The target was a type II toxin-antitoxin system HicB family antitoxin from Burkholderiaceae, possibly a single domain of it: MKYTRFKKRPGKQSHLQARRGPRENCTLSYPIDLTPHSNSTLFVTFADVPEATSVGDNEANAIVQALDALEAAVEIYFAEMRMIPLSSRATRGQCVVTLPALVTSKVLFANEMLRQG

The starting binder was a nanobody of 118 residues: QVKLEESGGGLVQAGGSLRLSCAASGRTSGIFIMGWFRQTPGKERELVAAINTVTGNTHYADSVKGRFTISRDNAKSTVYLQMNSLKPEDTAVYYCAAFSSRSKTEYWGPGTQVTVSS

The two are predicted to dock like this:
């Protein structure tokens, strides 16, 4: 699951990578922080996509609400023609929220189109 | 600093309706959650409803689902709480709150009393 890392050399690749360099996979899994407030309420924050901040009644519900908010935030980025932040690597023990594969493909495609102009 | 100012509280008969407003001013960048908490004497504040100011996603306490609706007007930096089918149990001081996702800091309004008579 974890193929971290990264980078180095140019020229002949000693690994099986078809593409140079990144250990990126085809999914975007965004790290989240859960902050308790008022007994059962949990606030969810995304360091990479602050607009997707959300609220839940418990951890499971908070994660569901966070995914919904993340997808909604991505649609806002699409509508505004802005580069969508890619996911950072989670630290040990940190929960993540993973975009569905179709949404991930749209994000990567949209970002590439914006990069090229 | 963010300032929050509530309005719309008051006395209403059970079954009635009230609409609360909360206007935000100041440095509101980074405020992506706004909402309403309520408090009765001797108890902790409890979340009533929250809205994401960018995405529009909402969250409600179970006790108010189907009766209360939170909404926003981003042009006015204002959130609203439409409270329908009010019950005596909804009697409380209602506080507007904003949560800064970056500093994880909560901002609070001074509160507005809602009293629901039998």
């Amino acid at each position: 699951m974890k193929y971290t890392r990264f980078k180095k050399r140019p020229g002949k690749q000693s690994h099986l990578q078809a593409r140079r360099g990144p250990r990126e996979n085809c999914t975007l899994s965004y790290p989240i922080d859960l902050t308790p407030h008022s007994n059962s309420t949990l606030f969810v924050t995304f360091a990479d996509v602050p607009e997707a901040t959300s609220v839940g009644d418990n951890e499971a519900n908070a994660i569901v609400q966070a995914l919904d908010a993340l997808e909604a935030a991505v649609e806002i980025y699409f509508a505004e023609m802005r580069m969508i932040p890619l996911s950072s690597r989670a630290t040990r023990g940190q929960c993540v929220v993973t975009l569905p594969a179709l949404v991930t493909s749209k994000v990567l495609f949209a970002n590439e189109m914006l990069r090229q102009g | 600093q963010v300032k929050l100012e509530e309005s719309g509280g008051g006395l209403v008969q059970a079954g009635g309706s009230l609409r609360l407003s909360c206007a935000a001013s100041g440095r509101t960048s980074g405020i992506f959650i706004m909402g309403w908490f309520r408090q009765t004497p001797g108890k902790e504040r409890e979340l009533v409803a929250a809205i994401n100011t960018v995405t529009g996603n909402t969250h409600y306490a179970d006790s108010v689902k189907g009766r209360f609706t939170i909404s926003r007007d981003n042009a006015k930096s204002t959130v609203y709480l439409q409270m329908n089918s009010l019950k005596p149990e909804d009697t409380a001081v209602y506080y507007c709150a904003a949560f800064s996702s970056r500093s994880k800091t909560e901002y609070w309004g001074p509160g507005t009393q809602v009293t629901v008579s039998s």

Both chains are numbered sequentially, without an antibody numbering scheme. All structures and binding outcomes described here were predicted computationally, and none was measured in an assay.

The site spanned target strands bearing D33, H37, F43, T45 and V55, loop residues including P50 to T53, and a helical face around A69 and A72. The nanobody's CDR1 met the loop and strands, its CDR2 ran from the loop to the helix, and its CDR3 lay across the strands. Each candidate was compared with the working design, the best obtained up to that point.

The first candidate, F to M at position 99 in CDR3, was predicted to weaken binding greatly. The phenylalanine had rested against the target's F43 and T45, whereas the methionine variant could not be placed reliably. A flexible chain may have suited this spot less well than the ring, but no dependable structure showed why.

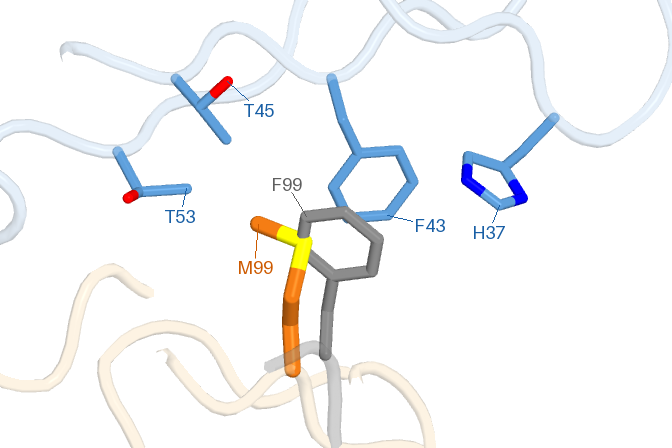
F to M at position 99, overlaid on the earlier pose near target H37, F43, T45 and T53, with the old side chain gray, the new one orange and target residues blue. Throughout, dashed lines are the polar contacts of just the one model drawn; only those that persist from model to model count as bonds in the text.

Combining I to M at position 33, N to I at position 52 and T to Y at position 55 left the design far behind in the prediction. In CDR1, M33 kept target F43, T53 and V55 but lost S54. In CDR2, I52 only touched target T53, where asparagine had hydrogen bonded to the backbone of E51 and T53, and Y55 kept A72 but lost A73. New hydrogen bonds elsewhere evidently did not compensate, though no single substitution could be blamed.

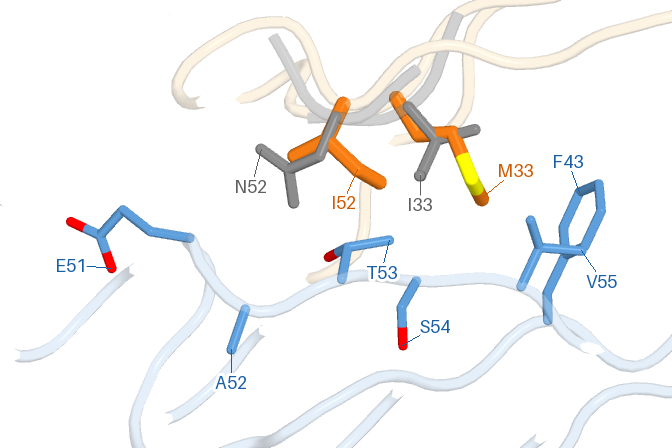
I to M at position 33 and N to I at position 52, beside target F43 and E51 to V55.

A to M at position 50, F to Y at position 99 and K to H at position 104 were together predicted to be strongly deleterious. No trustworthy complex emerged. The small A50 had only grazed target V55, so methionine may have crowded it, while a mostly uncharged histidine would poorly replace the salt bridge from K104 to target D33.

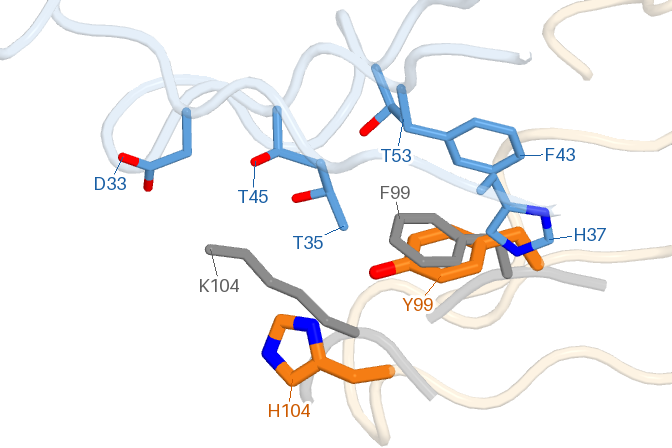
F to Y at position 99 and K to H at position 104, near target D33, H37, F43 and T45.

With F to T at position 32 and V to L at position 54, predicted binding weakened sharply. The CDR1 phenylalanine had covered target P50 and E51, but threonine merely brushed P50 and T53. L54 retained valine's contact with target E51. Aromatic rings sit well against proline, making the lost ring the likelier cause, although it was not tested alone.

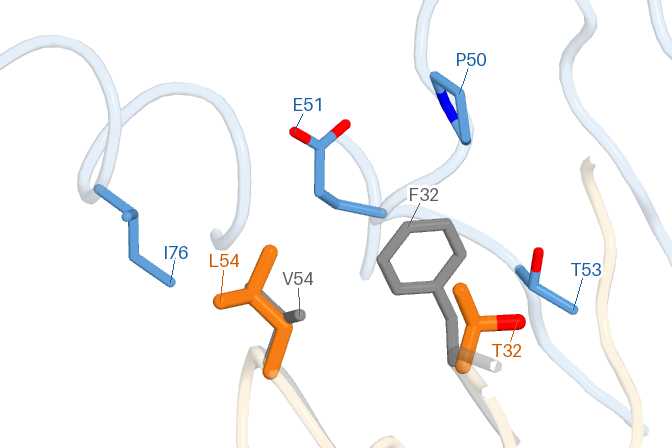
F to T at position 32 and V to L at position 54, with target P50, E51, T53 and I76.

The next candidate carried I to Y at position 33, H to Y at position 59 and E to S at position 106, and came out far behind in the prediction. Its placement was uncertain. The substitutions added bulk against target F43, replaced a histidine that touched target V55 and G56 and hydrogen bonded to D57, and shortened the partner of target H37.

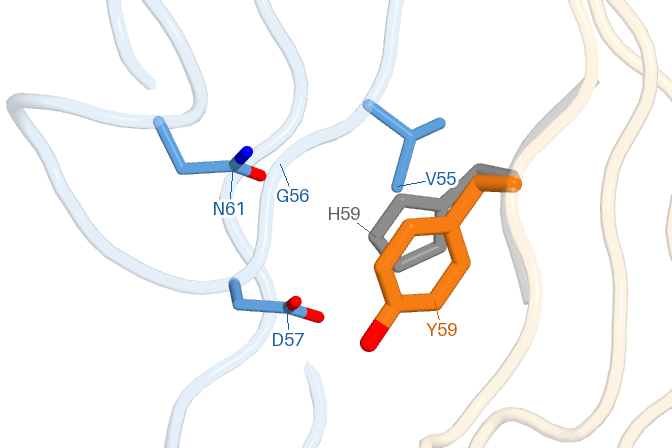
H to Y at position 59, overlaid on the earlier pose near target V55, G56, D57 and N61.

I to L at position 33, H to R at position 59 and F to L at position 99 were likewise predicted to weaken binding severely. Arginine might have paired with target D57, but no credible arrangement was found. Both of the other substitutions altered side chains resting on target F43, and the three effects could not be separated.

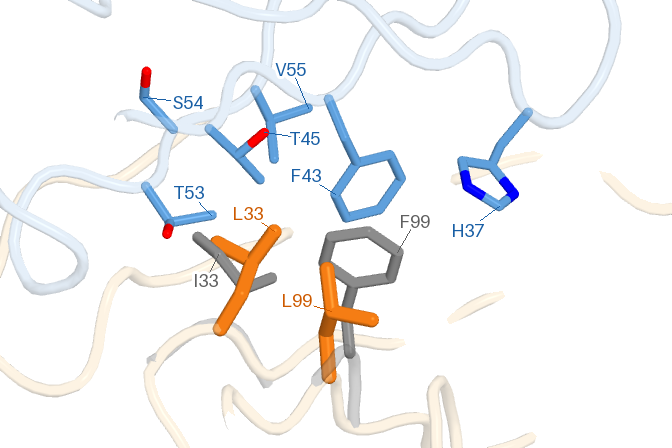
I to L at position 33 and F to L at position 99, overlaid on the earlier pose near target F43, T45 and T53.

On its own, N to I at position 52 was predicted to be highly deleterious. The complex was no longer well defined. An isoleucine side chain cannot reproduce the amide's hydrogen bonds to the backbone of target E51 and T53, which suggested that these bonds anchored CDR2.

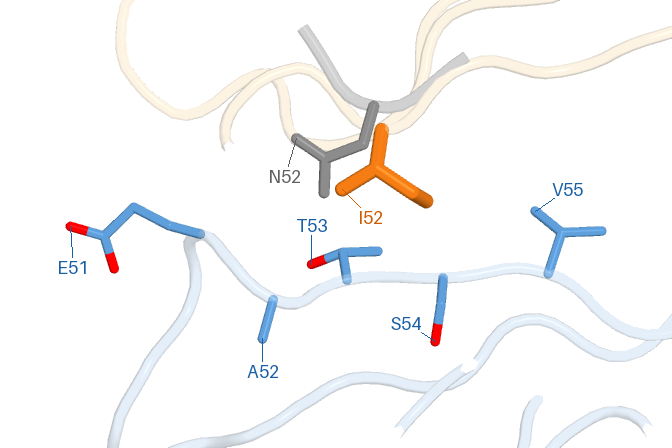
N to I at position 52, overlaid on the earlier pose beside target E51 to V55.

R to Y at position 102 in CDR3 was predicted to strengthen binding, and this candidate became the working design. Arginine had found no stable partner, whereas tyrosine lay against target P50. The ring-to-proline contact plausibly outweighed the accompanying loss of contact between binder I33 and target V55.

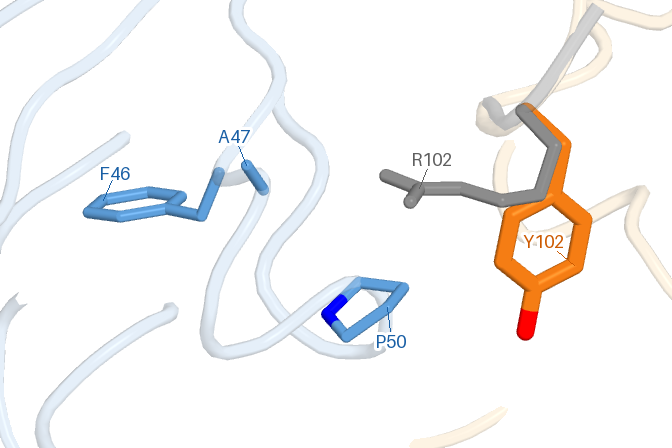
R to Y at position 102, with target F46, A47 and P50.

S to I at the neighbouring position 101 came out behind in the prediction. A hydrogen bond to target T53 gave way to a nonpolar contact with the same residue, and several framework contacts shifted. The target's hydroxyl-bearing threonine appeared to prefer a small polar partner here.

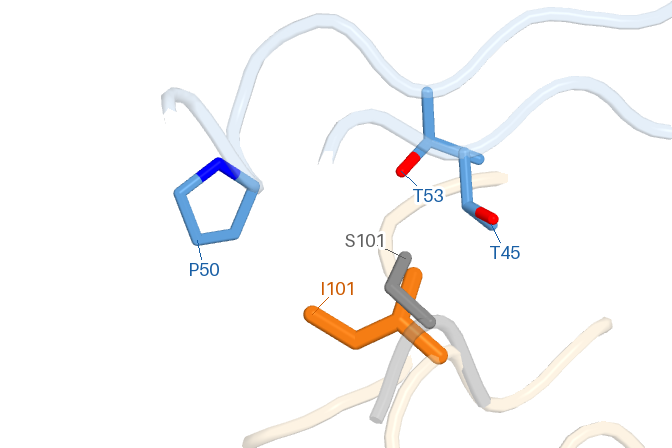
S to I at position 101, with target T45, P50 and T53.

A large predicted weakening followed I to L at position 33, Y to R at position 102 and E to D at position 106. The nanobody had no dependable placement. This combination gave up the ring on target P50, reshaped the contact with F43 and shortened the reach toward H37.

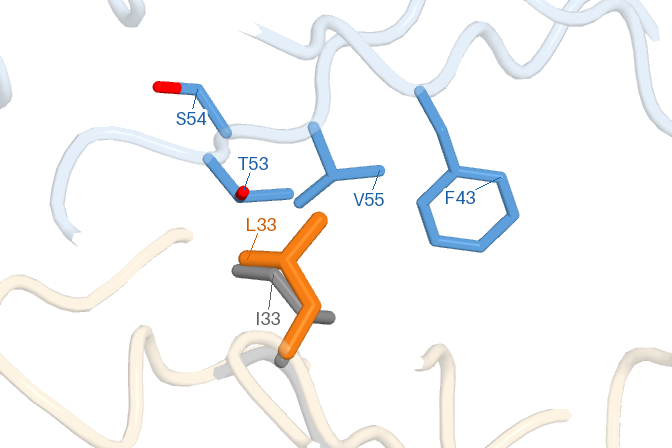
I to L at position 33, overlaid on the earlier pose with target F43, T53, S54 and V55.

Pairing I to L at position 33 with E to T at position 106 was also predicted to be strongly deleterious. The original residues had contacted target F43, T53 and S54, and H37, respectively. With no reliable model of the variant, the contacts offered no explanation.

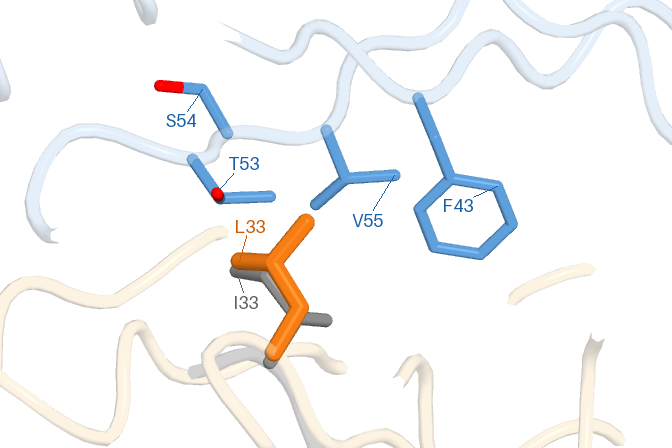
I to L at position 33, superimposed on the earlier pose near target F43 and T53 to V55.

N to I at position 52, now tested alongside Y102, again fell far behind in the prediction. The binding geometry was unresolved, reinforcing the inference that the hydrogen bonds to the target's loop backbone mattered.

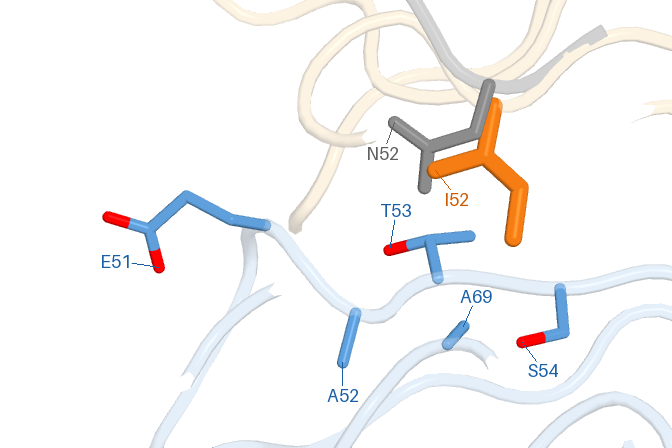
N to I at position 52, overlaid on the earlier pose near target E51, A52, T53 and A69.

I to L at position 33 with T to I at position 55 came out ahead in the prediction, and both were carried forward. L33 kept target F43 and T53 and exchanged S54 for V55. Where threonine had touched only target A72 and A73, I55 also reached A69 and I76. Alanines leave a shallow hydrophobic patch on a helix, well suited to a branched aliphatic side chain. This probably supplied the gain, although the substitutions were not separated and binder S101 also acquired a hydrogen bond to the backbone of target P50.

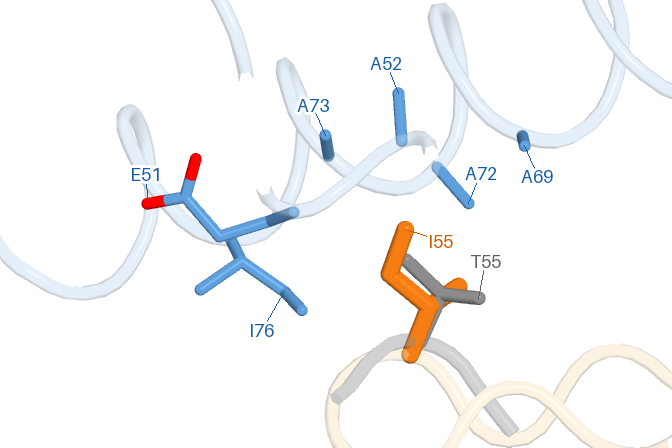
T to I at position 55, with target A69, A72, A73 and I76.

L to H at position 33 was predicted to weaken binding drastically. No convincing complex was obtained. A polar ring presumably fitted poorly where leucine had met target F43, T53 and V55.

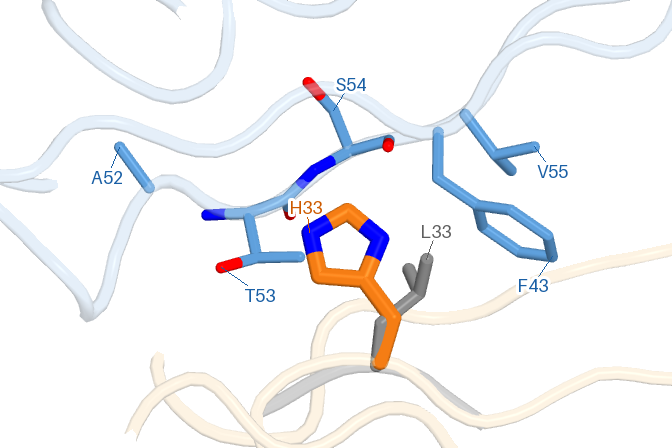
L to H at position 33, overlaid on the earlier pose with target F43, T53 and V55.

S to N at position 100, S to T at position 103 and E to T at position 106, all in CDR3, were jointly predicted to be beneficial and entered the working design. Positions 100 and 103 had no persistent target contact before or after. T106 preserved the hydrogen bond to target H37 with less surface contact, framework L47 gained target T41, and S101 lost its bond to target P50. These changes did not clearly explain the gain. L33 and T106, previously unfavourable together, were thus accommodated in this altered background.

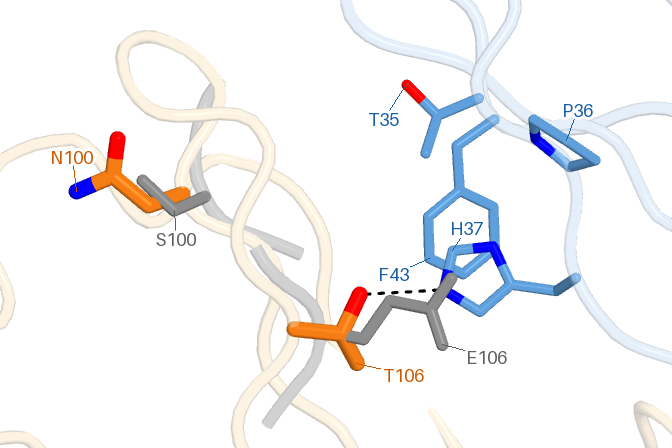
E to T at position 106 and S to N at position 100, with target T35, P36, H37 and F43.

The candidate with L to I at position 33 and T to L at position 106 finished far behind in the prediction. It could not be positioned with confidence. Since I33 had served in earlier designs, leucine's inability to hydrogen bond to target H37 was the more plausible cause, though unproven.

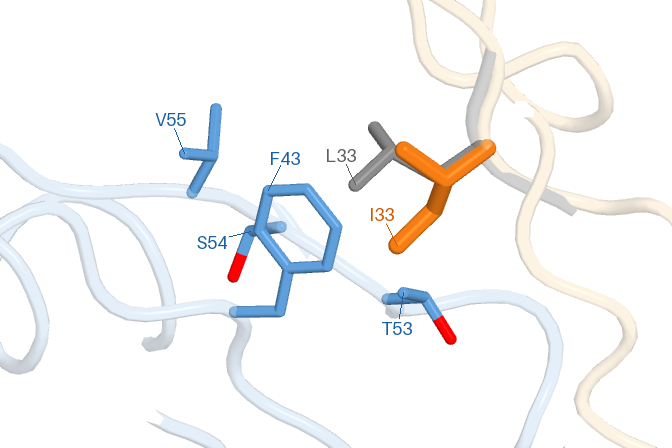
L to I at position 33, overlaid on the earlier pose with target F43, T53, S54 and V55.

I to T at position 31 and T to S at position 103 were predicted to be neutral and were not retained. Neither position engaged the target consistently in either form, which fitted their apparent tolerance.

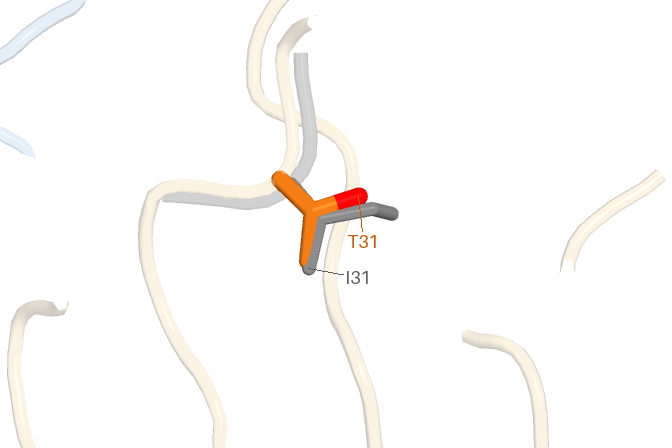
I to T at position 31, with no target residue near enough to be drawn.

N to R at position 57 with Y to G at position 102 came out about level in the prediction, so the working design stood. In CDR2, asparagine had only skimmed target D68, A69 and A72, whereas arginine formed a salt bridge with D68. Glycine gave up the contact with target P50. A gain and a loss may have cancelled, or both may have been minor.

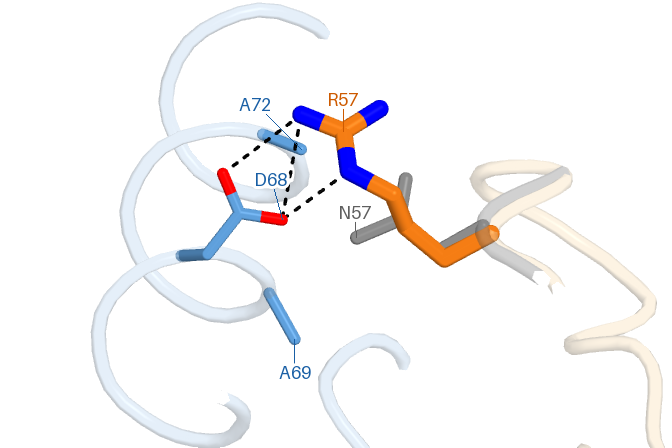
N to R at position 57, with target D68, A69 and A72.

F to N at position 99 left predicted binding essentially unchanged and was not adopted. Phenylalanine had by then contacted target T35, F43, T45 and T53, of which asparagine kept only F43, while nearby contacts rearranged. The ring was therefore dispensable in this background, and the contacts did not explain why methionine had fared so differently in the starting design.

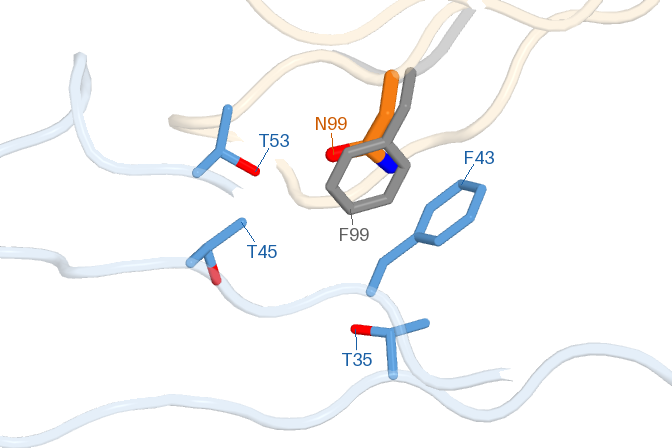
F to N at position 99, with target T35, F43, T45 and T53.

The best design overall carried L33, I55, N100, Y102, T103 and T106. It came out far ahead of the start in the prediction, with a confidently modelled interface: QVKLEESGGGLVQAGGSLRLSCAASGRTSGIFLMGWFRQTPGKERELVAAINTVIGNTHYADSVKGRFTISRDNAKSTVYLQMNSLKPEDTAVYYCAAFNSYTKTTYWGPGTQVTVSS

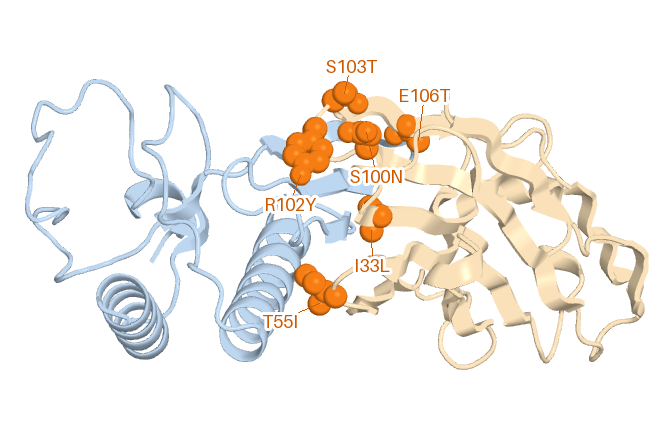
The final complex, with the target pale blue, the binder pale orange and side chains differing from the start as orange spheres.

For this target, the predictions favored nonpolar contacts arranged around polar anchors. On the binder, they favored aromatic rings at positions 32 and 102 against target P50, a branched aliphatic residue at 33 against F43 and T53, and isoleucine at 55 on the helical patch of A69, A72, A73 and I76. The clearest anchors were N52, bonded to the target's loop backbone, and S101, bonded to T53. Every working design also kept H59 against target D57, K104 against D33 and a hydrogen-bonding residue at 106 against H37, although none was tested alone. Framework F37, E44, R45 and L47 extended the interface along target H37 to F43.

The predictions disfavored isoleucine in place of either polar anchor at 52 or 101, histidine at 33 and, at least in the starting design, methionine at 99. Positions 31 and 103 appeared permissive, while the results at 33, 99 and 106 indicated that a substitution is best judged in the sequence that will carry it.